The starting design was a 125-residue nanobody (VHH) directed at the IPT/TIG domain of the human macrophage-stimulating protein receptor.

Target sequence: PVLIAVQPLFGPRAGGTCLTLEGQSLSVGTSRAVLVNGTECLLARVSEGQLLCATPPGATVASVPLSLQVGGAQVPGSWTFQYR

Starting design: QVQLQESGGGLVQAGGSLRLSCTTSGFTGSIHVLSWFRQAPGEEREFVGAIFLIVGFTDYADSVKGRFTISRDNAKNTFYLQMNSLKTEDTAVYYCAASTEVTDNDYDENSYDYWGQGTQVTVSS

This is the structural model for those sequences.
């Protein structure tokens, strides 16, 4: 799987921002998780080219790691999400 | 018992508008995706559009994009398909379908476990 784009890269600390993850082969395997600072972004759509999820609440105003795991393996890429 | 019931179909002239309704009842869990499909005689059922309820995102088939809009009335458990600028090619039986799970292919009718019986839309020239 390949992750090409993530938008938006910021949102309120309360959470609930709809993240759009665009890429290829995003629906392969039996599991996937989008993590924002280690916490799951609640999945709303899974397709081969797109994932949607709702961000969890953030504790502080900060830029935090964003990652995608498919089948238990982290998809390459260095993404961040800014809680504001 | 889970039920989906379409209504609002009918005869309309090309260029006109029509609003379909899909009333949901009997769900024990949350609906995650509600979609509209349509089927013309002799053709396969085709995806029209969907609303992804966790995030409120909507997506549409290219053939209807810009003309059709899906919306929801939470107070009434009702979903709408607003169809504007109708064409004779839009003539079909329209179905609403729902999944209580995040689907991995929302364009595929086989990703949906719950279906209405359909409502006929006829667009005359």
């Amino acid at each position: 799987p390949v992750l090409i784009a993530v938008q938006p890269l910021f949102g309120p600390r309360a959470g609930g921002t709809c993240l759009t993850l665009e890429g290829q082969s995003l629906s392969v395997g039996t599991s996937r998780a989008v993590l924002v600072n280690g916490t799951e972004c609640l999945l709303a759509r899974v397709s081969e080219g797109q994932l949607l999820c709702a961000t969890p609440p953030g504790a502080t105003v900060a830029s935090v790691p964003l990652s995608l795991q498919v089948g238990g393996a982290q998809v390459p890429g260095s993404w961040t999400f800014q809680y504001r | 018992q889970v039920q989906l019931q379409e209504s609002g179909g009918g005869l309309v002239q090309a260029g006109g508008s029509l609003r379909l309704s899909c009333t949901t009842s009997g769900f024990t869990g949350s609906i995650h995706v509600l979609s509209w499909f349509r089927q013309a005689p002799g053709e396969e059922r085709e995806f029209v559009g969907a609303i992804f309820l966790i995030v409120g995102f909507t997506d549409y088939a290219d053939s209807v994009k810009g003309r059709f809009t899906i919306s929801r009335d939470n107070a009434k458990n009702t979903f709408y398909l607003q169809m504007n600028s109708l064409k004779t090619e839009d003539t079909a039986v329209y179905y609403c379908a729902a999944s209580t799970e995040v689907t991995d292919n929302d364009y595929d009718e086989n990703s949906y476990d719950y279906w209405g019986q359909g409502t006929q839309v006829t667009v005359s020239s």

All structures and binding changes came from computational prediction, and none was measured. Residues are numbered sequentially along each chain, not by an antibody scheme.

The binder sat against the target's β-strands through CDR2 and CDR3. Its Ile54, Val55 and Phe57 covered a nonpolar patch formed by target Cys18, Leu42, Ala44, Leu52 and Ala54, while its Val102 lay along target residues 44 to 46. Target Arg45 was the polar focus, packing against binder Phe52, forming salt bridges with Asp59 and Asp106, and hydrogen bonding to Tyr107. Each trial modified the best design so far, termed the parent sequence.

## Trial 1: Gly29Ser/Phe52Leu/Val102Pro

Binder Gly29 had no stable contact, Phe52 rested on target Arg45, and Val102 on Ala44, Arg45 and Val46. With these substitutions, the predicted hold on the target was essentially unchanged, and the parent sequence was kept. Pro102 additionally reached target Leu43, binder Thr103 formed a backbone hydrogen bond with Ala44, and Val55 and Phe57 extended their packing. However, Leu52 of the binder only grazed the target, and the Asp106 salt bridge disappeared. Gains and losses may have cancelled.

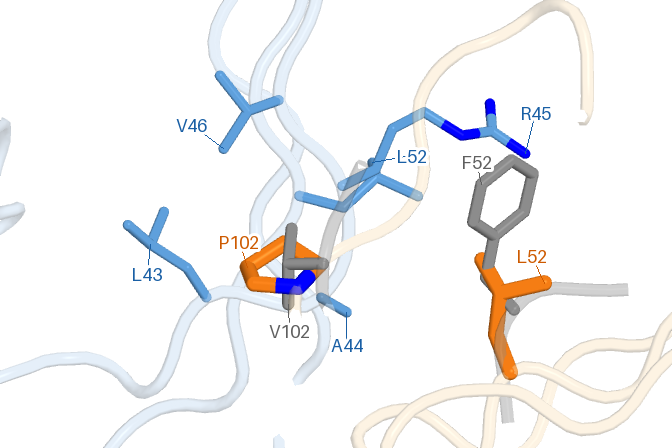
Val102Pro and Phe52Leu near target Leu43 to Val46 and Leu52, with old side chains gray, new ones orange and target residues blue. In every panel, a dashed line is a polar contact in that particular model; only those that persist from model to model count as bonds in the text.

## Trial 2: Val102Glu/Asp106Glu

Binder Val102 had packed along the strand bearing target Arg45, with which Asp106 was paired. As a result of the two substitutions, predicted affinity was lost. The variant could not be placed reliably. A charge beside target Ala44 and Val46, or an overlong partner for Arg45, could have been responsible.

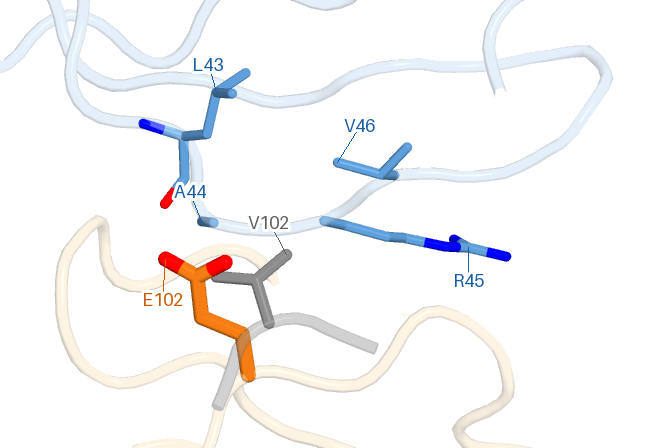
Val102Glu beside target Leu43, Ala44, Arg45 and Val46.

## Trial 3: Ile54Ala

Binder Ile54 had covered target Leu42 and Ala44. Shortening it to alanine decreased the computed affinity. No dependable binding mode emerged, but the isolated substitution suggested that a methyl group was too small to cover this nonpolar surface.

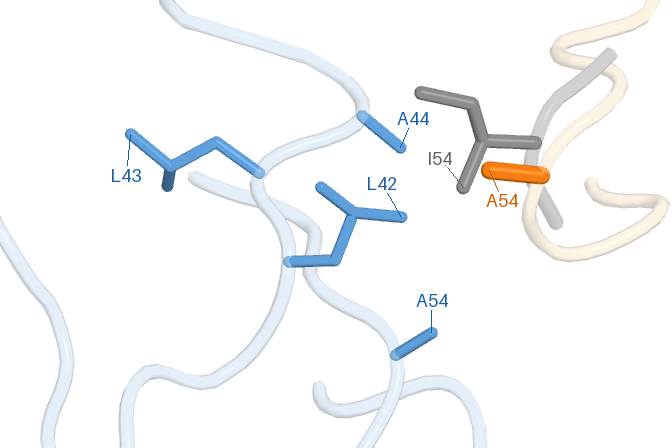
Ile54Ala with target Leu42, Leu43, Ala44 and Ala54.

## Trial 4: His32Lys/Phe52Tyr/Asp106Glu

Binder His32 had no lasting contact, whereas Phe52 and Asp106 both engaged target Arg45. The variant was predicted to bind less strongly than the parent sequence. Its placement was uncertain. Asp106Glu had now appeared in two weaker variants, which cast suspicion on the longer acid without isolating its effect.

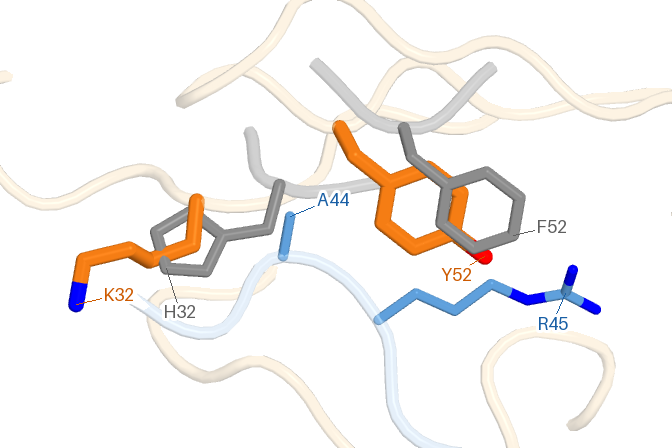
Phe52Tyr and His32Lys with target Ala44 and Arg45.

## Trial 5: His32Lys/Phe57Tyr/Val102Leu

Here His32Lys accompanied substitutions at binder Phe57, which had touched target Leu52, and Val102, which had touched Ala44 to Val46. Modelled binding was probably tighter, and the variant became the parent sequence. Tyr57 kept the Leu52 contact, Leu102 shifted onto target Leu43 and Ala44, and Lys32 made no stable contact. A better nonpolar fit by leucine was plausible, although the credit could not be assigned to one substitution.

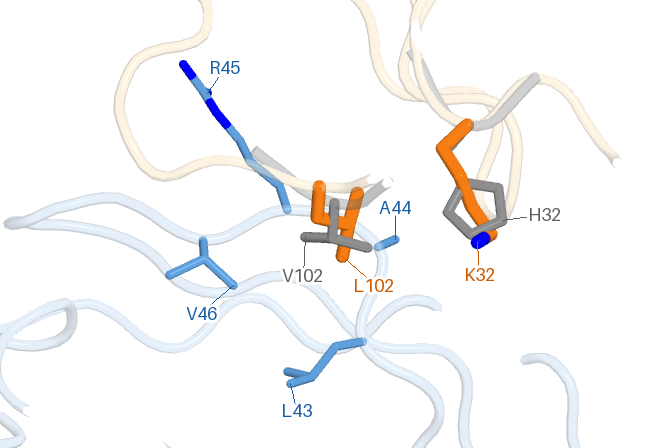
Val102Leu and His32Lys with target Leu43 to Val46.

## Trial 6: Phe52Tyr/Tyr57Asn

Binder Phe52 had lain against target Arg45, and Tyr57 against target Leu52. The prediction indicated probably no real difference, so the parent sequence stood. Tyr52 hydrogen bonded to Arg45 and contacted both target residues, while Asn57 met Cys18 and Leu52. Either both positions were tolerant, or the new bond offset the loss of a ring.

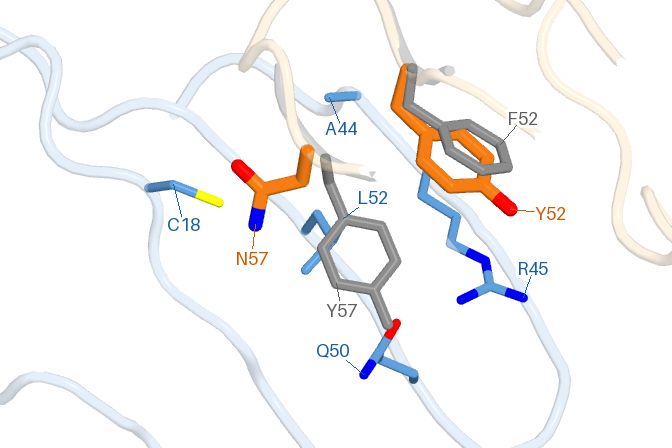
Phe52Tyr and Tyr57Asn among target Cys18, Arg45, Gln50 and Leu52.

## Trial 7: Asp59Glu

Binder Asp59 had formed a salt bridge with target Arg45. With Asp59Glu, the modelled hold stayed about the same, and the substitution was not carried forward. Glutamate preserved the bridge, and binder Leu102 picked up target Val46. This position apparently accommodated either length of acid.

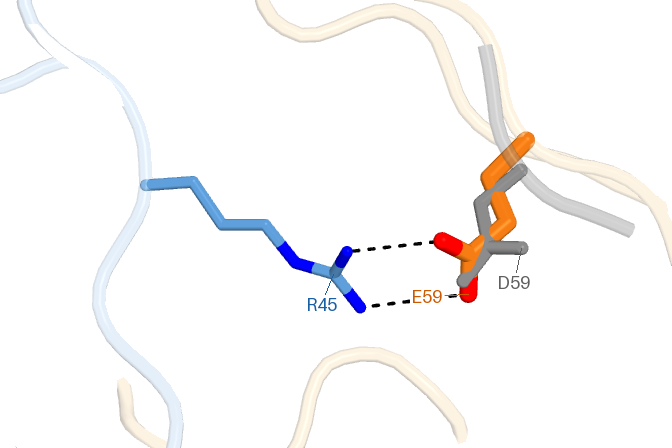
Asp59Glu beside target Arg45.

## Trial 8: Leu102Met/Tyr107Trp

Binder Leu102 had contacted target Leu43 and Ala44, and Tyr107 had hydrogen bonded to Arg45. These substitutions cost predicted affinity. Met102 lay along Ala44 to Val46 without reaching Leu43, and Trp107 only brushed Arg45. Removal of the tyrosine hydroxyl, the altered packing, or both may have contributed.

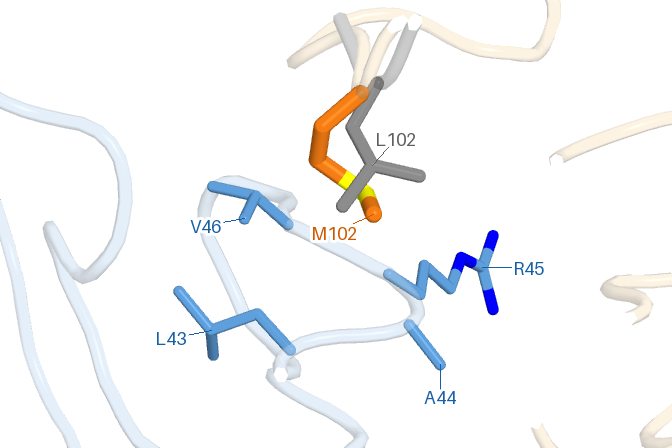
Leu102Met against target Leu43 to Val46.

## Trial 9: Gly29Ser/Val33Thr/Thr103His

Binder Gly29 and Val33, both in CDR1, had no persistent contacts, and Thr103 had skimmed target Val46. The variant was expected to bind about as strongly as the parent sequence, which was retained. All three new residues remained similarly peripheral. Contacts added elsewhere, including a hydrogen bond from binder Tyr57 to target Gln50, brought no evident benefit.

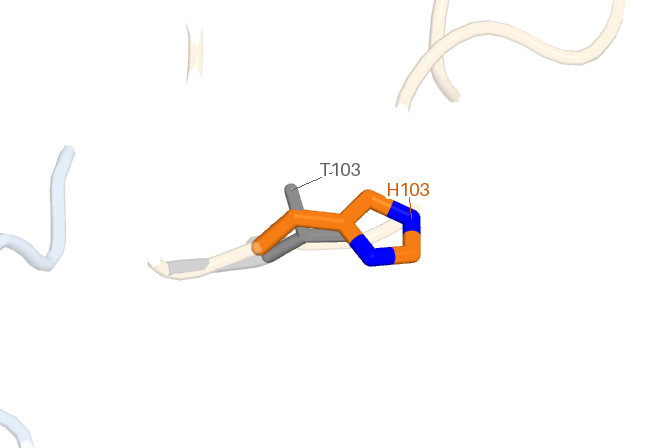
Thr103His, with no target residue near enough to be drawn.

## Trial 10: Leu102Ser/Thr103Leu

Binder Leu102 had covered target Leu43 and Ala44, with Thr103 at the fringe of Val46. Computed binding was probably far looser than that of the parent sequence. No reliable complex was obtained. Serine likely gave up nonpolar packing that a leucine one position along could not replace, though Thr103Leu may have carried its own cost.

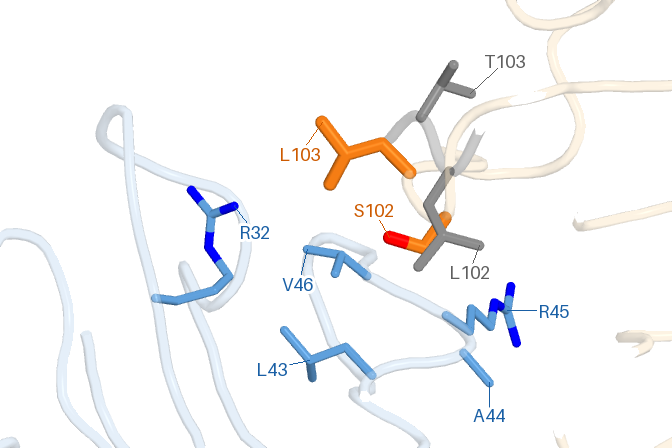
Leu102Ser and Thr103Leu with target Arg32 and Leu43 to Val46.

## Trial 11: Val55Met/Asp104Phe

Binder Val55 had nestled among target Cys18, Ala44 and Ala54, while Asp104 lightly touched Ser27 and Val46. The prediction pointed to a probable large loss in affinity. The binding geometry was unresolved. Methionine may have crowded the valine site, or phenylalanine may have disturbed CDR3.

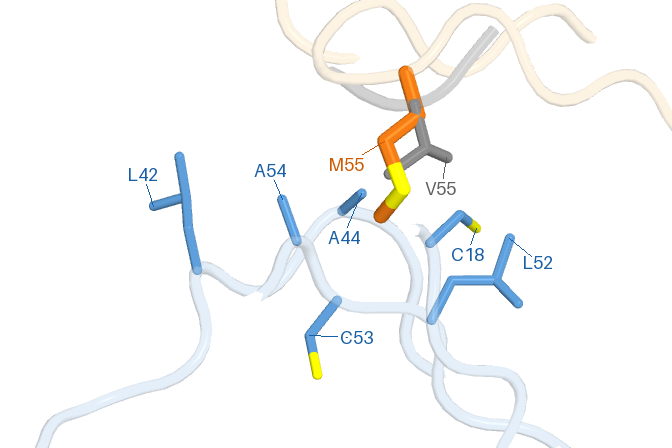
Val55Met among target Cys18, Ala44, Leu52 and Ala54.

## Trial 12: Leu102Tyr/Thr103Leu

Thr103Leu, near target Val46, was next paired with an aromatic replacement for binder Leu102, the partner of target Leu43 and Ala44. With this pair, the predicted hold loosened greatly. No trustworthy contacts could be assigned. Tyrosine may have been too bulky, but Thr103Leu was shared with trial 10 and could have accounted for both losses.

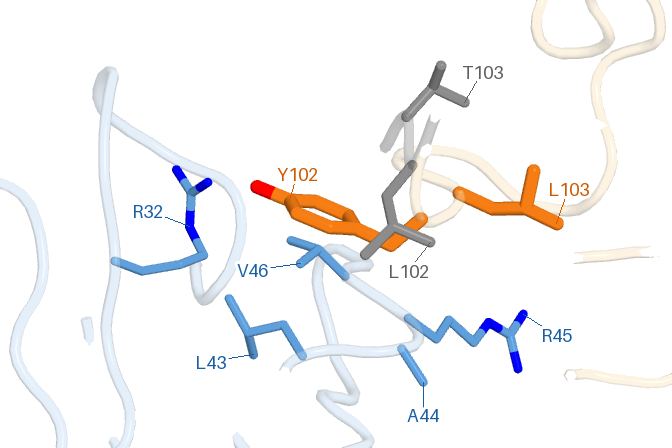
Leu102Tyr and Thr103Leu with target Arg32 and Leu43 to Val46.

## Trial 13: Ile54Asp/Val55Arg/Tyr57Asp

These three binder residues had together covered target Cys18, Leu42, Ala44, Leu52 and Ala54. As a result of the substitutions, much predicted affinity was lost. The variant found no well-defined position, consistent with the cost of stripping water from charged groups against a nonpolar patch.

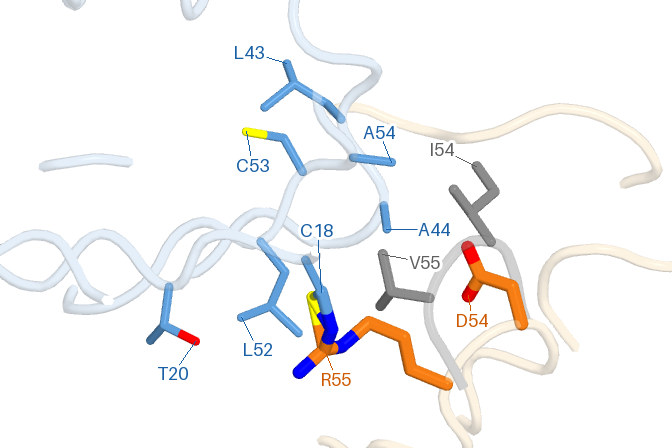
Val55Arg and Ile54Asp near target Cys18, Ala44, Leu52 and Ala54.

## Trial 14: Ile54Glu

Binder Ile54, which rested on target Leu42 and Ala44, was this time replaced alone by glutamate. The substitution decreased the modelled affinity. Glu54 still touched both residues, which suggested that the site needed nonpolar character as well as reach.

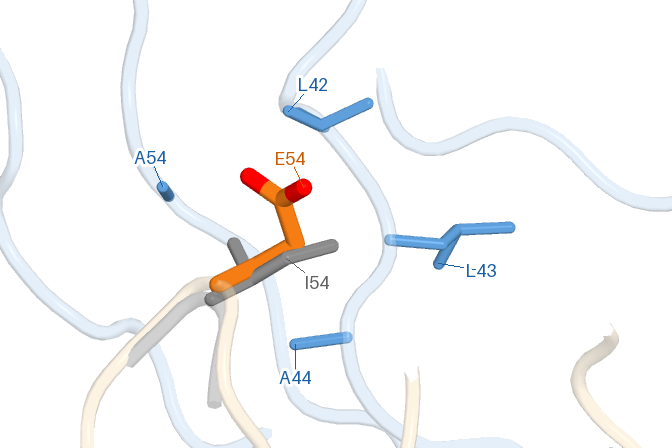
Ile54Glu with target Leu42, Leu43, Ala44 and Ala54.

## Trial 15: Leu53Val/Thr103Ser

Binder Leu53 had no stable contact, and Thr103 only a marginal one with target Val46. The variant was predicted to bind more strongly and became the parent sequence. Val53 stayed off the target and Ser103 remained marginal, so the contacts did not explain the gain.

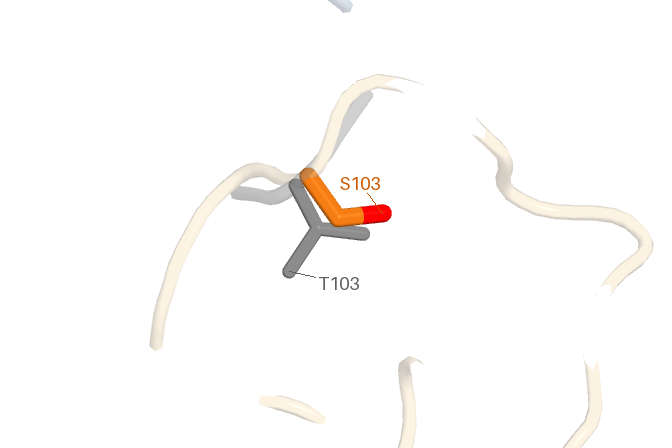
Thr103Ser, with no target residue within drawing range.

## Trial 16: Ser111Asp

Binder Ser111, in CDR3, had made no sustained contact with the target. Ser111Asp was computed to be probably tighter and was adopted into the parent sequence. Asp111 made no such contact either, but the interface shifted. Binder Phe52 gained target Leu52, and Tyr57 gained Cys18 and a hydrogen bond to Gln50, while target Arg45 lost its salt bridge with Asp59 and its hydrogen bond with Tyr107. The benefit was presumably indirect, perhaps through loop conformation.

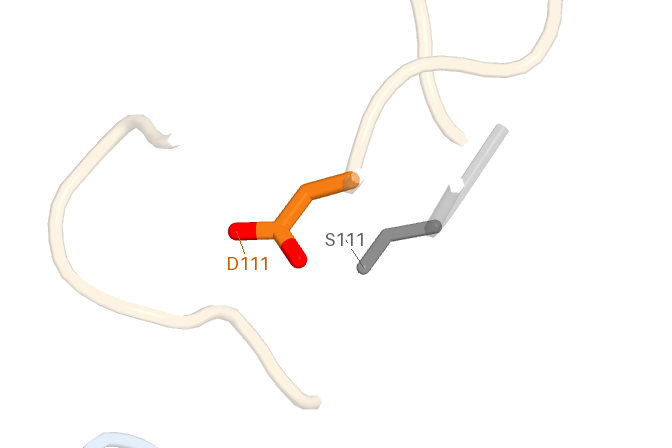
Ser111Asp, with no target residue close enough to appear.

## Trial 17: Ser99Ala/Asn105Asp

Neither binder residue had steadily engaged the target. The likely result, as modelled, was a large loss in affinity. Asp105 formed a salt bridge with target Arg45 and touched Ser47, while Ala99 made no stable contact. Binder Tyr57 and Leu102 also gained packing on Arg45, but CDR2 gave up contacts with target Cys18, Leu52 and Ala54. Either substitution may have reshaped CDR3 at the expense of the fit on the nonpolar patch.

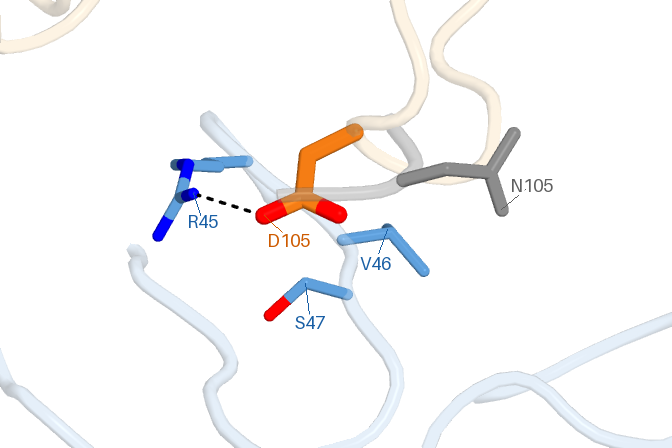
Asn105Asp beside target Arg45, Val46 and Ser47.

## Trial 18: Asp104Tyr

In the current parent sequence, binder Asp104 formed a salt bridge with target Arg45 and a backbone hydrogen bond with Val46. With Asp104Tyr, the predicted hold loosened sharply. Tyr104 instead lay against target Ser27, Val46 and Ser47. Binder Asn105 and Tyr107 gained hydrogen bonds, but Ile54, Val55 and Leu102 each lost some packing. The aspartate therefore appeared to help seat the binder as well as to pair with the arginine.

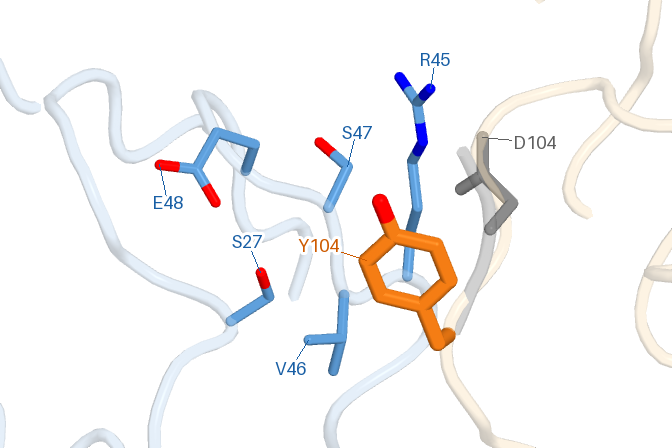
Asp104Tyr with target Ser27, Arg45, Val46 and Ser47.

## The final design and the target's preferences

The best design was that of trial 16, which carried His32Lys/Leu53Val/Phe57Tyr/Val102Leu/Thr103Ser/Ser111Asp. Its predicted binding was far better than that of the starting design, and its interface was modelled with confidence.

Final design: QVQLQESGGGLVQAGGSLRLSCTTSGFTGSIKVLSWFRQAPGEEREFVGAIFVIVGYTDYADSVKGRFTISRDNAKNTFYLQMNSLKTEDTAVYYCAASTELSDNDYDENDYDYWGQGTQVTVSS

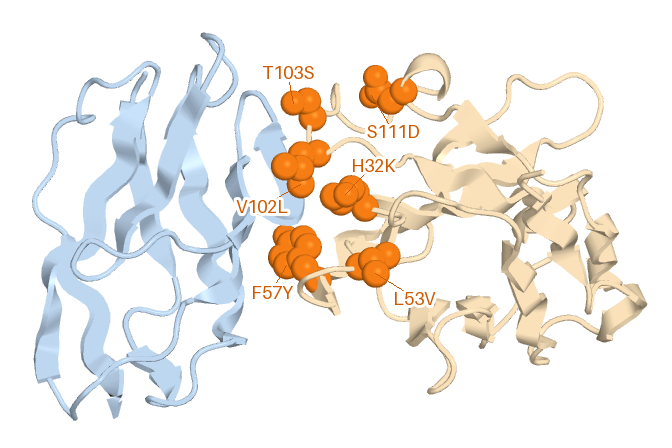
The final complex, with the target pale blue, the binder pale orange and side chains that differ from the start as orange spheres.

The predictions favored nonpolar CDR2 side chains over the target's nonpolar patch, with binder Ile54 on Leu42 and Ala44, and Val55 among Cys18, Ala44, Leu52 and Ala54. Shrinking or charging position 54 was unfavorable even in isolation. Binder Phe52 and Tyr57 completed this surface, the latter hydrogen bonding to target Gln50, although tyrosine and asparagine were tolerated there as a pair.

In CDR3, the favored design placed Leu102 on target Leu43 and Ala44, with backbone hydrogen bonds from positions 102 and 104 to Val46. Its Asp104 and Asp106 paired with target Arg45, flanked by Phe52 and Tyr107. Among positions with little or no contact, the predictions favored Asp111 and the combination of Val53 with Ser103.

The predictions argued against charges on the nonpolar patch and aromatic residues at binder position 104. Variants with glutamate, serine, methionine or tyrosine at 102, methionine at 55, leucine at 103, glutamate at 106 or tryptophan at 107 also fared worse, although each carried other substitutions. Overall, they favored well-placed aspartates around target Arg45 with the neighboring nonpolar packing intact, and did not reward an extra salt bridge that came with losses in that packing.